Nanobody edits at a helical site on an ABM domain

A proline on a target helix is the landmark of this site, and the starting nanobody gathers framework and loop side chains around it. The target is an ABM domain-containing protein from Chloroflexota. All structures here are computed, and every binding outcome is judged from those modelled interfaces rather than measured.

Target: MPIYKTARFQVREDAIEIAKVAIETFVATVKAKEPKTLYYTSWQERDGPSRFLHHFAFEDEVAEQFHRETEWVQEFVSILYPTLVSDGVEFIDYIAVATTQR

Starting nanobody: QVQLVESGGGLVQAGGSLRLSCTASGYTLSDFGLAWYRQAPGKERELVAAISILGTTAYADSVKGRFTISRDNTKNTVSLQMDSLKPEDTAVYYCNAFRFDLRTYTLESFWGQGTQVTVSS

Here is the predicted structure of the unmutated complex.
Amino acid sequence: MPIYKTARFQVREDAIEIAKVAIETFVATVKAKEPKTLYYTSWQERDGPSRFLHHFAFEDEVAEQFHRETEWVQEFVSILYPTLVSDGVEFIDYIAVATTQR
Amino acid sequence: QVQLVESGGGLVQAGGSLRLSCTASGYTLSDFGLAWYRQAPGKERELVAAISILGTTAYADSVKGRFTISRDNTKNTVSLQMDSLKPEDTAVYYCNAFRFDLRTYTLESFWGQGTQVTVSS
């Protein structure tokens, strides 16, 4: 059963570009190396540009465990966390209700 | 438990250089992301530079091209080479080591006591 998650965080105002570069590299790596990660999307709030939402999904719990244990996830976290304003990232799990995606 | 000891701060004239060093005792830093922060009087603490577990570096715009962060896992240290120093760089500089376990969502984070850097004009 697919696993749906969000991650919300706020980056320090003087570190937004550092975070965006790291996010771009990370998402490209996920796309190339994680065939069982169904999607991984990063959004920056238009009117609050320090705030980010990542929306992502895994094929199943095995895929999620793989993602969490990869070296590129650990590397991304080690870049991202110094850029954050507060003590971390809010993770929330979701149950799919409806989607226009096939 | 990680204990961090900073050194290398002091007084320097504008245009000068300093090298800050931070050494962990009793533990290895190889599994940690590492960073330098600074705080000037009346200002919020700000990120100066970070270095990832695999050695990828990031810098605040205000120090890019002038400061260099590095890590030496064999000596269990992180360093900040500060060149072309300006009066605006005057602050207390803090070493930070952190490790985030995504399986438990637990942040393990350690801070040094801070070292004063003063840049006179």
């Amino acid at each position: 059963m697919p696993i749906y998650k969000t991650a919300r965080f706020q980056v320090r105002e003087d570190a937004i570009e550092i975070a965006k570069v790291a996010i771009e590299t990370f998402v490209a790596t996920v796309k190339a190396k994680e065939p069982k990660t169904l999607y991984y999307t990063s959004w920056q709030e238009r009117d609050g540009p320090s705030r980010f939402l990542h929306h992502f999904a895994f094929e199943d719990e095995v895929a999620e465990q793989f993602h969490r244990e990869t070296e590129w996830v650990q590397e991304f976290v080690s870049i991202l966390y110094p850029t954050l304003v507060s003590d971390g990232v809010e993770f929330i799990d979701y149950i799919a209700v409806a989607t226009t995606q096939r | 438990q990680v204990q961090l000891v900073e050194s290398g701060g002091g007084l320097v004239q504008a245009g000068g250089s300093l090298r800050l060093s931070c050494t962990a005792s009793g533990y290895t830093l190889s599994d940690f992301g590492l960073a330098w922060y600074r705080q000037a009087p009346g200002k919020e603490r700000e990120l100066v530079a970070a270095i990832s577990i695999l050695g990828t570096t990031a810098y605040a715009d205000s120090v890019k091209g002038r400061f260099t962060i590095s890590r030496d896992n064999t000596k269990n240290t992180v360093s900040l080479q500060m060149d072309s120093l300006k009066p605006e760089d005057t602050a207390v500089y803090y070493c930070n080591a952190f490790r985030f376990d995504l399986r438990t969502y637990t942040l393990e984070s350690f801070w040094g006591q801070g070292t004063q850097v003063t840049v006179s004009s």

Numbering is sequential along each chain and follows no antibody scheme. The proline is target Pro82. The binder's CDR2 lies against nearby Glu75, Ser78 and Ile79, while CDR3 reaches toward the target's Val77, Tyr81 and Phe91. All edits are to the binder and are made on the running best.

Round 1 combines A50I, S52D and I53L in CDR2 with R103G in CDR3. Ala50 contacts target Pro82, Ser52 hydrogen-bonds to Glu75, Ile53 lies on Ser78, and Arg103 forms a salt bridge with Glu69. Predicted affinity falls sharply, and no reliable binding mode emerges. An aspartate beside Glu75 and the missing salt bridge are plausible causes, but neither is isolated.

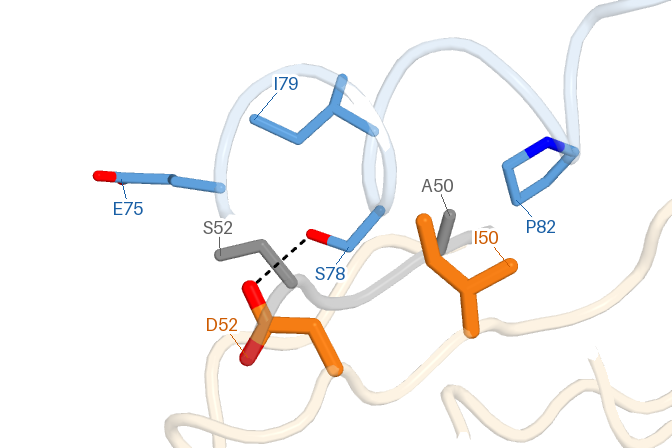
S52D and A50I near target Glu75, Ser78, Ile79 and Pro82, with old side chains gray, new ones orange and target residues blue. Only one of the repeated predictions is pictured each time, with dashes for its possible hydrogen bonds; only those that persist from model to model count as bonds in the text.

Round 2 tests T56F in CDR2, where the threonine hydrogen-bonds to target Glu75 and touches Ile79. Modelled binding is essentially unaltered, and the starting design stays. Phenylalanine gives up the hydrogen bond but rests on Ile79, which may compensate. Binder Ala35 and Tyr37 lose contacts with Pro82.

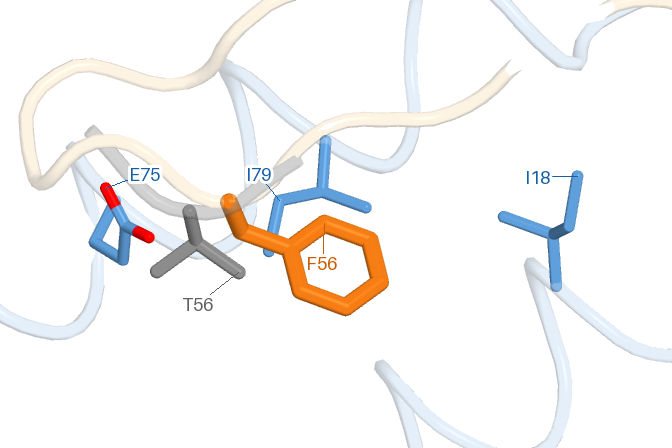
T56F beside target Ile18, Glu75 and Ile79.

Round 3 makes S52R, replacing the serine that bonds to target Glu75 and fits against Ser78 and Ile79. Predicted binding is much lower, with no dependable placement of the nanobody. Arginine could in principle pair with the glutamate, but it is probably too large for a position so close to the helix.

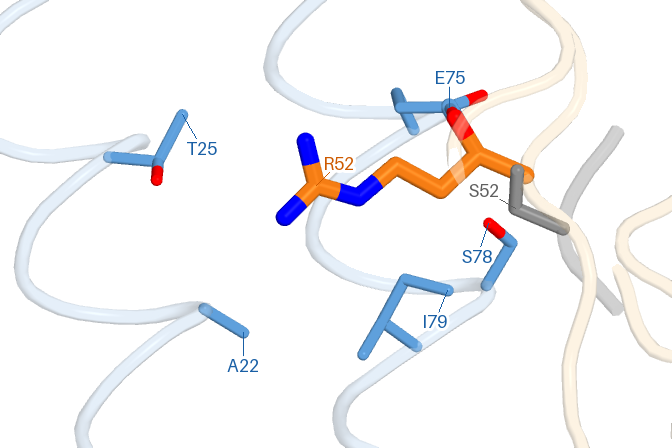
S52R with target Glu75, Ser78 and Ile79.

Round 4 introduces G33P in CDR1, where glycine only grazes target Ser78. The variant is predicted to bind more weakly than the running best. Proline settles on Ser78, but binder Ile53 loses its contacts there and Ser52 leaves Ile79. The added ring appears to displace CDR2.

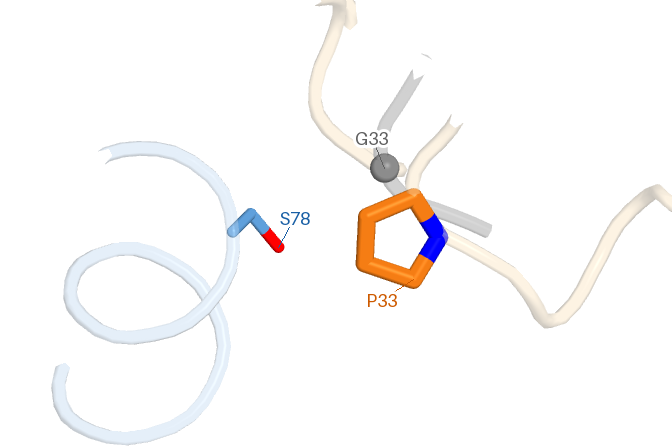
G33P next to target Ser78.

Round 5 tries L107V at a CDR3 leucine with no persistent target contact. The variant shows better predicted binding and becomes the running best. Valine meets target Tyr81, although binder Ala35 and Tyr37 lose contacts with Pro82. The shorter, branched side chain may let the loop sit more closely against the aromatic ring.

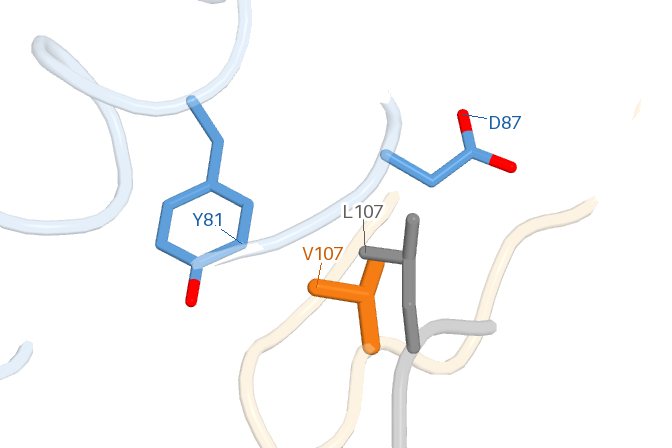
L107V with target Tyr81 and Asp87.

Round 6 examines L29F, at a CDR1 position that makes no steady contact with the target. The computed result is parity with the running best, and the edit is not kept. Phenylalanine also stays out of the interface, which likely explains the indifference.

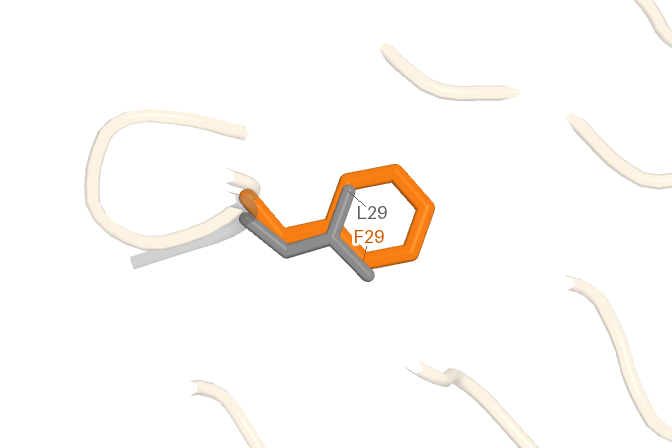
L29F, with no target residue close enough to be drawn.

Round 7 combines S52D, L54V, F100L and R103K. Ser52 and the Leu54 backbone bond to target Glu75, Phe100 rests on Val77 and Phe91, and Arg103 now only brushes Arg68. Predicted affinity drops steeply, and the complex has no well-defined arrangement. S52D recurs from round 1, consistent with repulsion by Glu75, though the other edits may contribute.

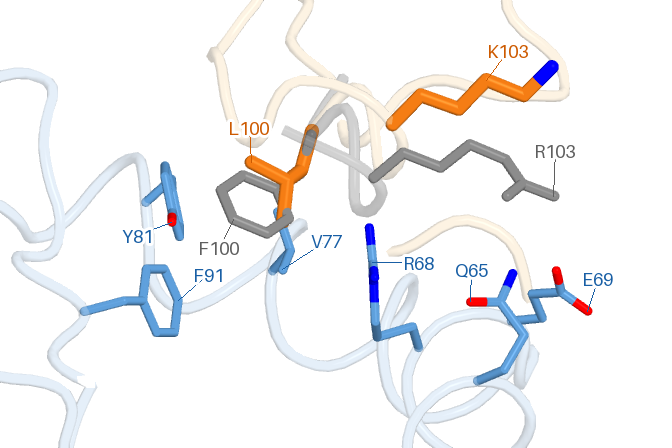
F100L and R103K near target Arg68, Glu69, Val77 and Phe91.

Round 8 makes I53Y, L54I, A58R and F100Y. Ile53 lies on target Gln74 and Ser78, Leu54 on Glu75, Ala58 on Ile18, and Phe100 on Val77 and Phe91. The model gives severely impaired binding and no trustworthy complex. Extra bulk in CDR2 or new polar groups against hydrophobic residues could each be responsible.

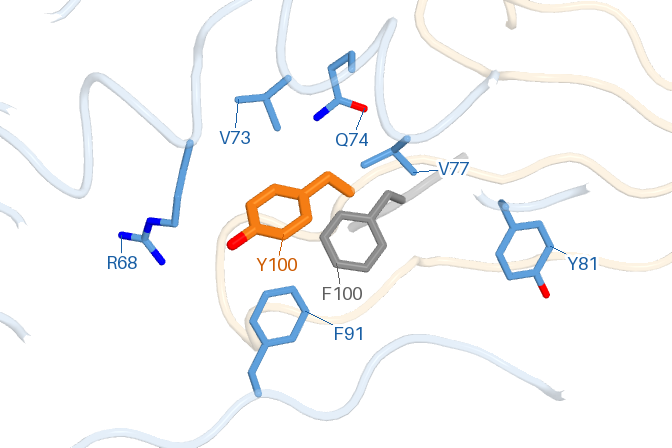
F100Y among target Val73, Val77, Tyr81 and Phe91.

Round 9 brings together A50F, L54Y, F98I and Y105D. Ala50 touches target Pro82, Leu54 touches Glu75, and Phe98 spans Ser78, Tyr81 and Pro82. Tyr105 contacts Lys5, Arg68 and Phe91 and hydrogen-bonds to Glu64. Expected binding is far lower, with no consistent docking. Crowding at Pro82 and the exchange of a ring for an acid near Glu64 are candidate reasons that this round cannot separate.

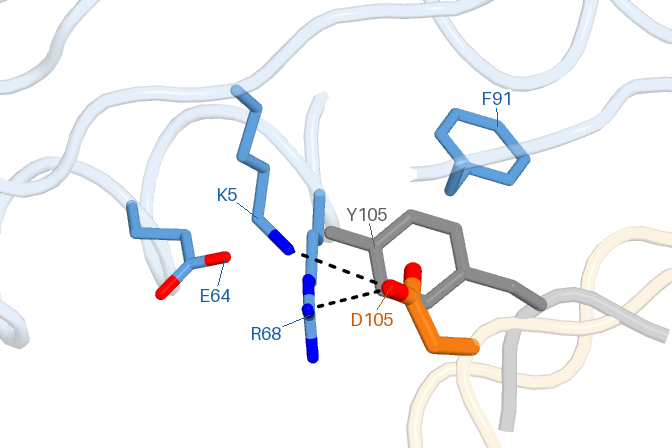
Y105D with target Lys5, Glu64, Arg68 and Phe91.

Round 10 tests I53P. The isoleucine lies against target Gln74 and Ser78, and its backbone bonds to Glu75 and Ser78. The variant is predicted to bind more tightly and becomes the running best. Proline barely reaches the helix, but binder Ala35 and Tyr37 re-engage Pro82. A stiffer CDR2 turn may seat the whole nanobody better, since the local contacts do not explain the gain.

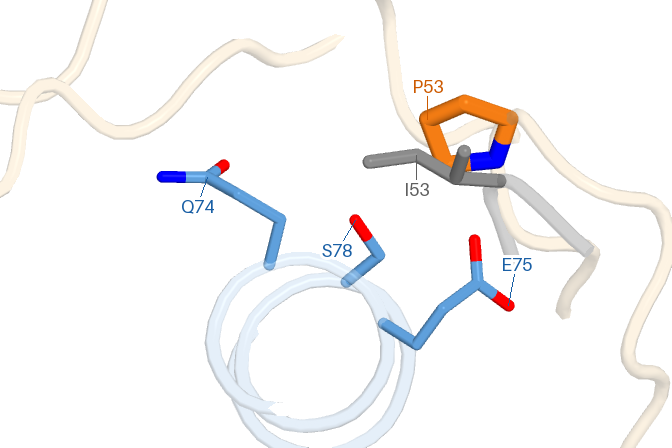
I53P beside target Gln74, Glu75 and Ser78.

Round 11 makes F98L in CDR3, where the ring covers target Ser78, Tyr81 and Pro82. The variant shows about the same predicted binding and is set aside. Leucine retains Tyr81 and Pro82, and the backbone of binder Phe100 gains a hydrogen bond to Gln74. An aromatic ring seems unnecessary here.

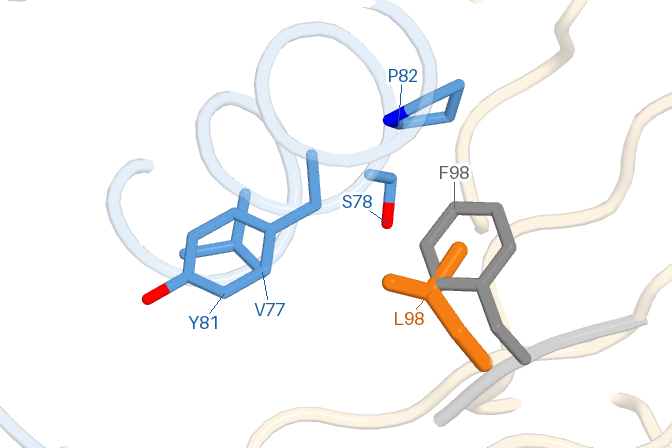
F98L with target Ser78, Tyr81 and Pro82.

Round 12 examines S52Y, again replacing the serine bonded to target Glu75. The computed result is a large loss, and the nanobody finds no convincing position. Tyrosine also carries a hydroxyl, so this and the arginine result suggest that small size matters.

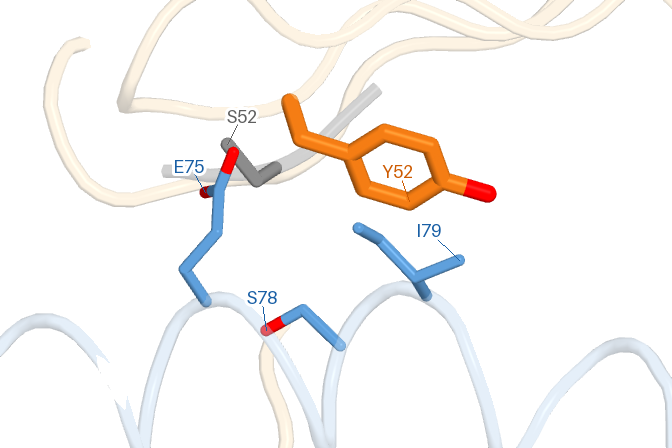
S52Y near target Glu75, Ser78 and Ile79.

Round 13 combines G33A, T57I, Y59F and F98L. Gly33, Thr57 and Tyr59 lightly touch target Ser78, Ile79 and Ile18, respectively, while Phe98 covers Ser78, Tyr81 and Pro82. Predicted affinity falls. Ala33 presses on Ser78, Ile57 makes no lasting contact, and Leu98 keeps only Tyr81. F98L alone was neutral, so the other edits or the combination are implicated. G33A is a suspect because it echoes G33P.

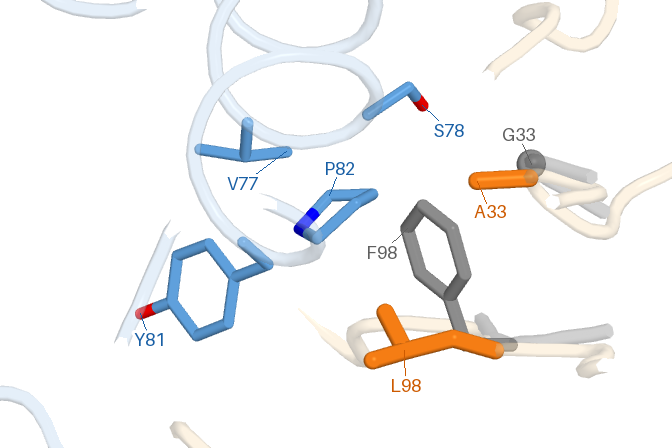
F98L and G33A with target Ser78, Tyr81 and Pro82.

Round 14 tries T56V, removing the hydroxyl that bonds to target Glu75. Modelled binding is impaired. Valine has threonine's shape but scarcely touches Glu75 or Ile79. It apparently loses the hydrogen bond without the compensating reach that phenylalanine had on the starting design.

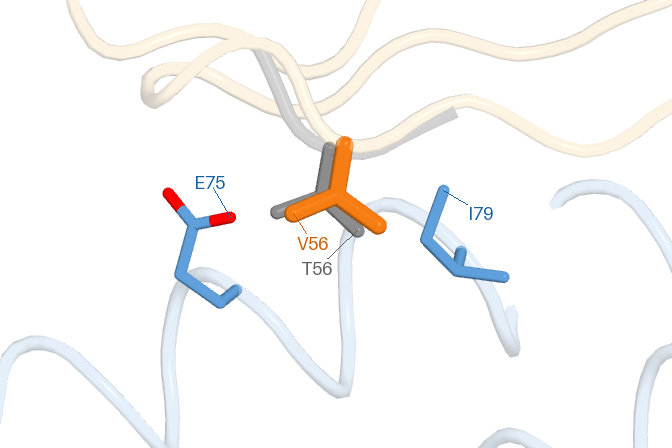
T56V beside target Glu75 and Ile79.

Round 15 makes L54K. The CDR2 leucine lies on target Glu71 and Glu75, with a backbone bond to the latter. Predicted binding is steady, and the running best stands. Lysine preserves the Glu75 contacts and adds a salt bridge to Glu71, while binder Phe100 leaves Tyr81. The ion pair may gain little over the water it displaces.

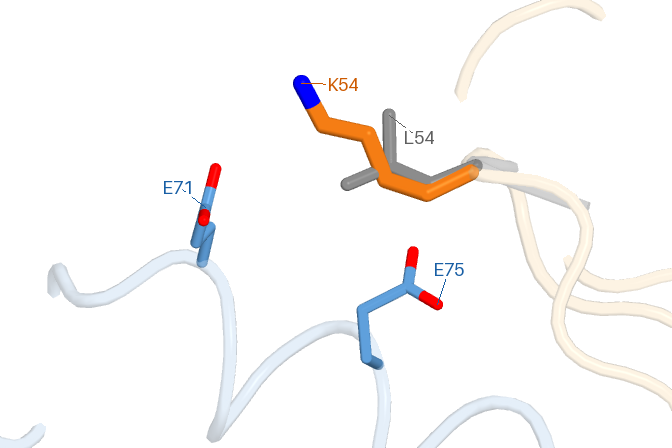
L54K with target Glu71 and Glu75.

Round 16 combines F32L, F98L, L102G and Y105W. Phe32 has no regular target contact, and Phe98 covers Ser78, Tyr81 and Pro82. Leu102 touches Arg68 and Val73, while Tyr105 bonds to Arg68 and touches Phe91. The variant is predicted to bind more tightly, and all four edits are carried forward.

Trp105 spreads across target Arg68, Val73, Val77 and Phe91 and hydrogen-bonds to Tyr81. The Gly102 backbone bonds to Arg68, Leu98 rests on Tyr81, and Leu32 stays clear. Elsewhere, binder Asp31 and Pro53 engage Gln74, while Ala35 and Ala50 leave Pro82. The larger indole plausibly fills the hydrophobic patch better, but no single edit can be credited.

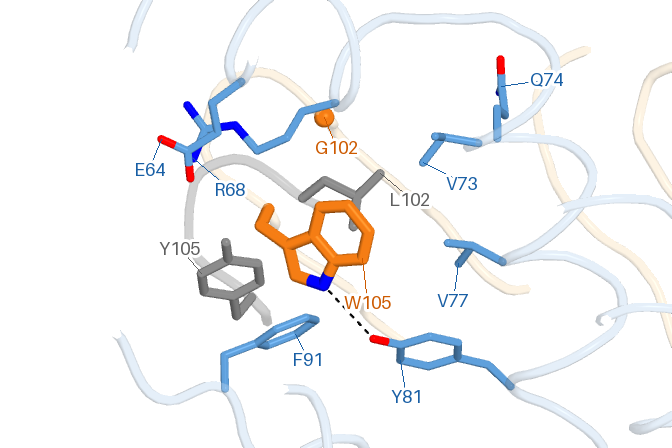
Y105W and L102G with target Arg68, Val73, Val77, Tyr81 and Phe91.

Round 17 tests I51V in CDR2, where isoleucine just reaches target Ile79. The variant shows poorer predicted binding and is dropped. Valine has no stable contact, and despite some new contacts elsewhere, binder Asp31, Tyr37 and Arg45 lose hydrogen bonds to Gln74, Pro82 and Arg12. Isoleucine may support the loop and thereby the overall orientation.

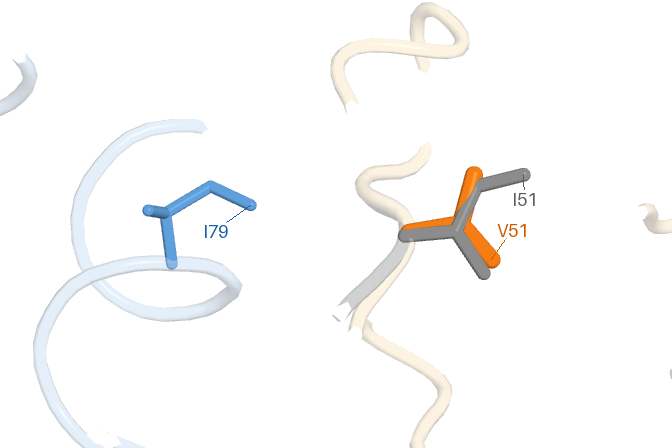
I51V near target Ile79.

The best design overall is that of round 16, carrying F32L, I53P, F98L, L102G, Y105W and L107V. It is predicted to bind far better than the start, through a confidently modelled interface.

Final design: QVQLVESGGGLVQAGGSLRLSCTASGYTLSDLGLAWYRQAPGKERELVAAISPLGTTAYADSVKGRFTISRDNTKNTVSLQMDSLKPEDTAVYYCNALRFDGRTWTVESFWGQGTQVTVSS

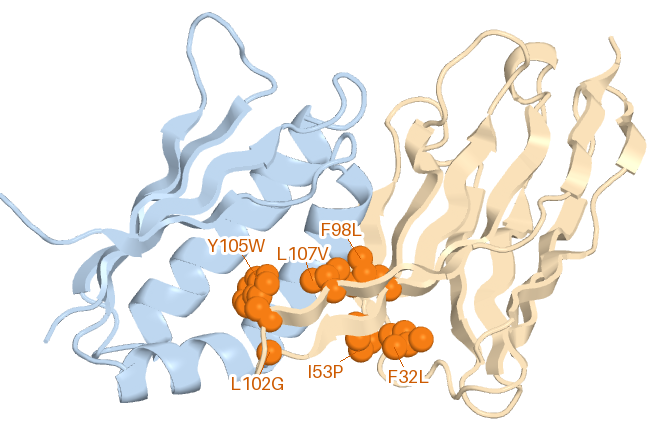
The final complex, with the target pale blue, the binder pale orange and side chains that differ from the start as orange spheres.

The predictions favor a binder that meets target Glu75 with small hydroxyl side chains, Ser52 and Thr56, and with the backbone at 54, where leucine or lysine serves. They favor proline at binder position 53, isoleucine at 51 and glycine at 33. Target Pro82 is held by framework Tyr37 and Leu47. The target's Val73, Val77, Tyr81 and Phe91 suit hydrophobic CDR3 side chains: Phe100, leucine or phenylalanine at 98, valine at 107, and tryptophan at 105, the last supported only in combination, as is Gly102 beside target Arg68. The clearest thing to avoid is bulk at binder position 52, and probably negative charge there too. Added side chains at 33, valine at 51 or 56, and several simultaneous edits spanning CDR2 and CDR3 contact residues are also disfavored.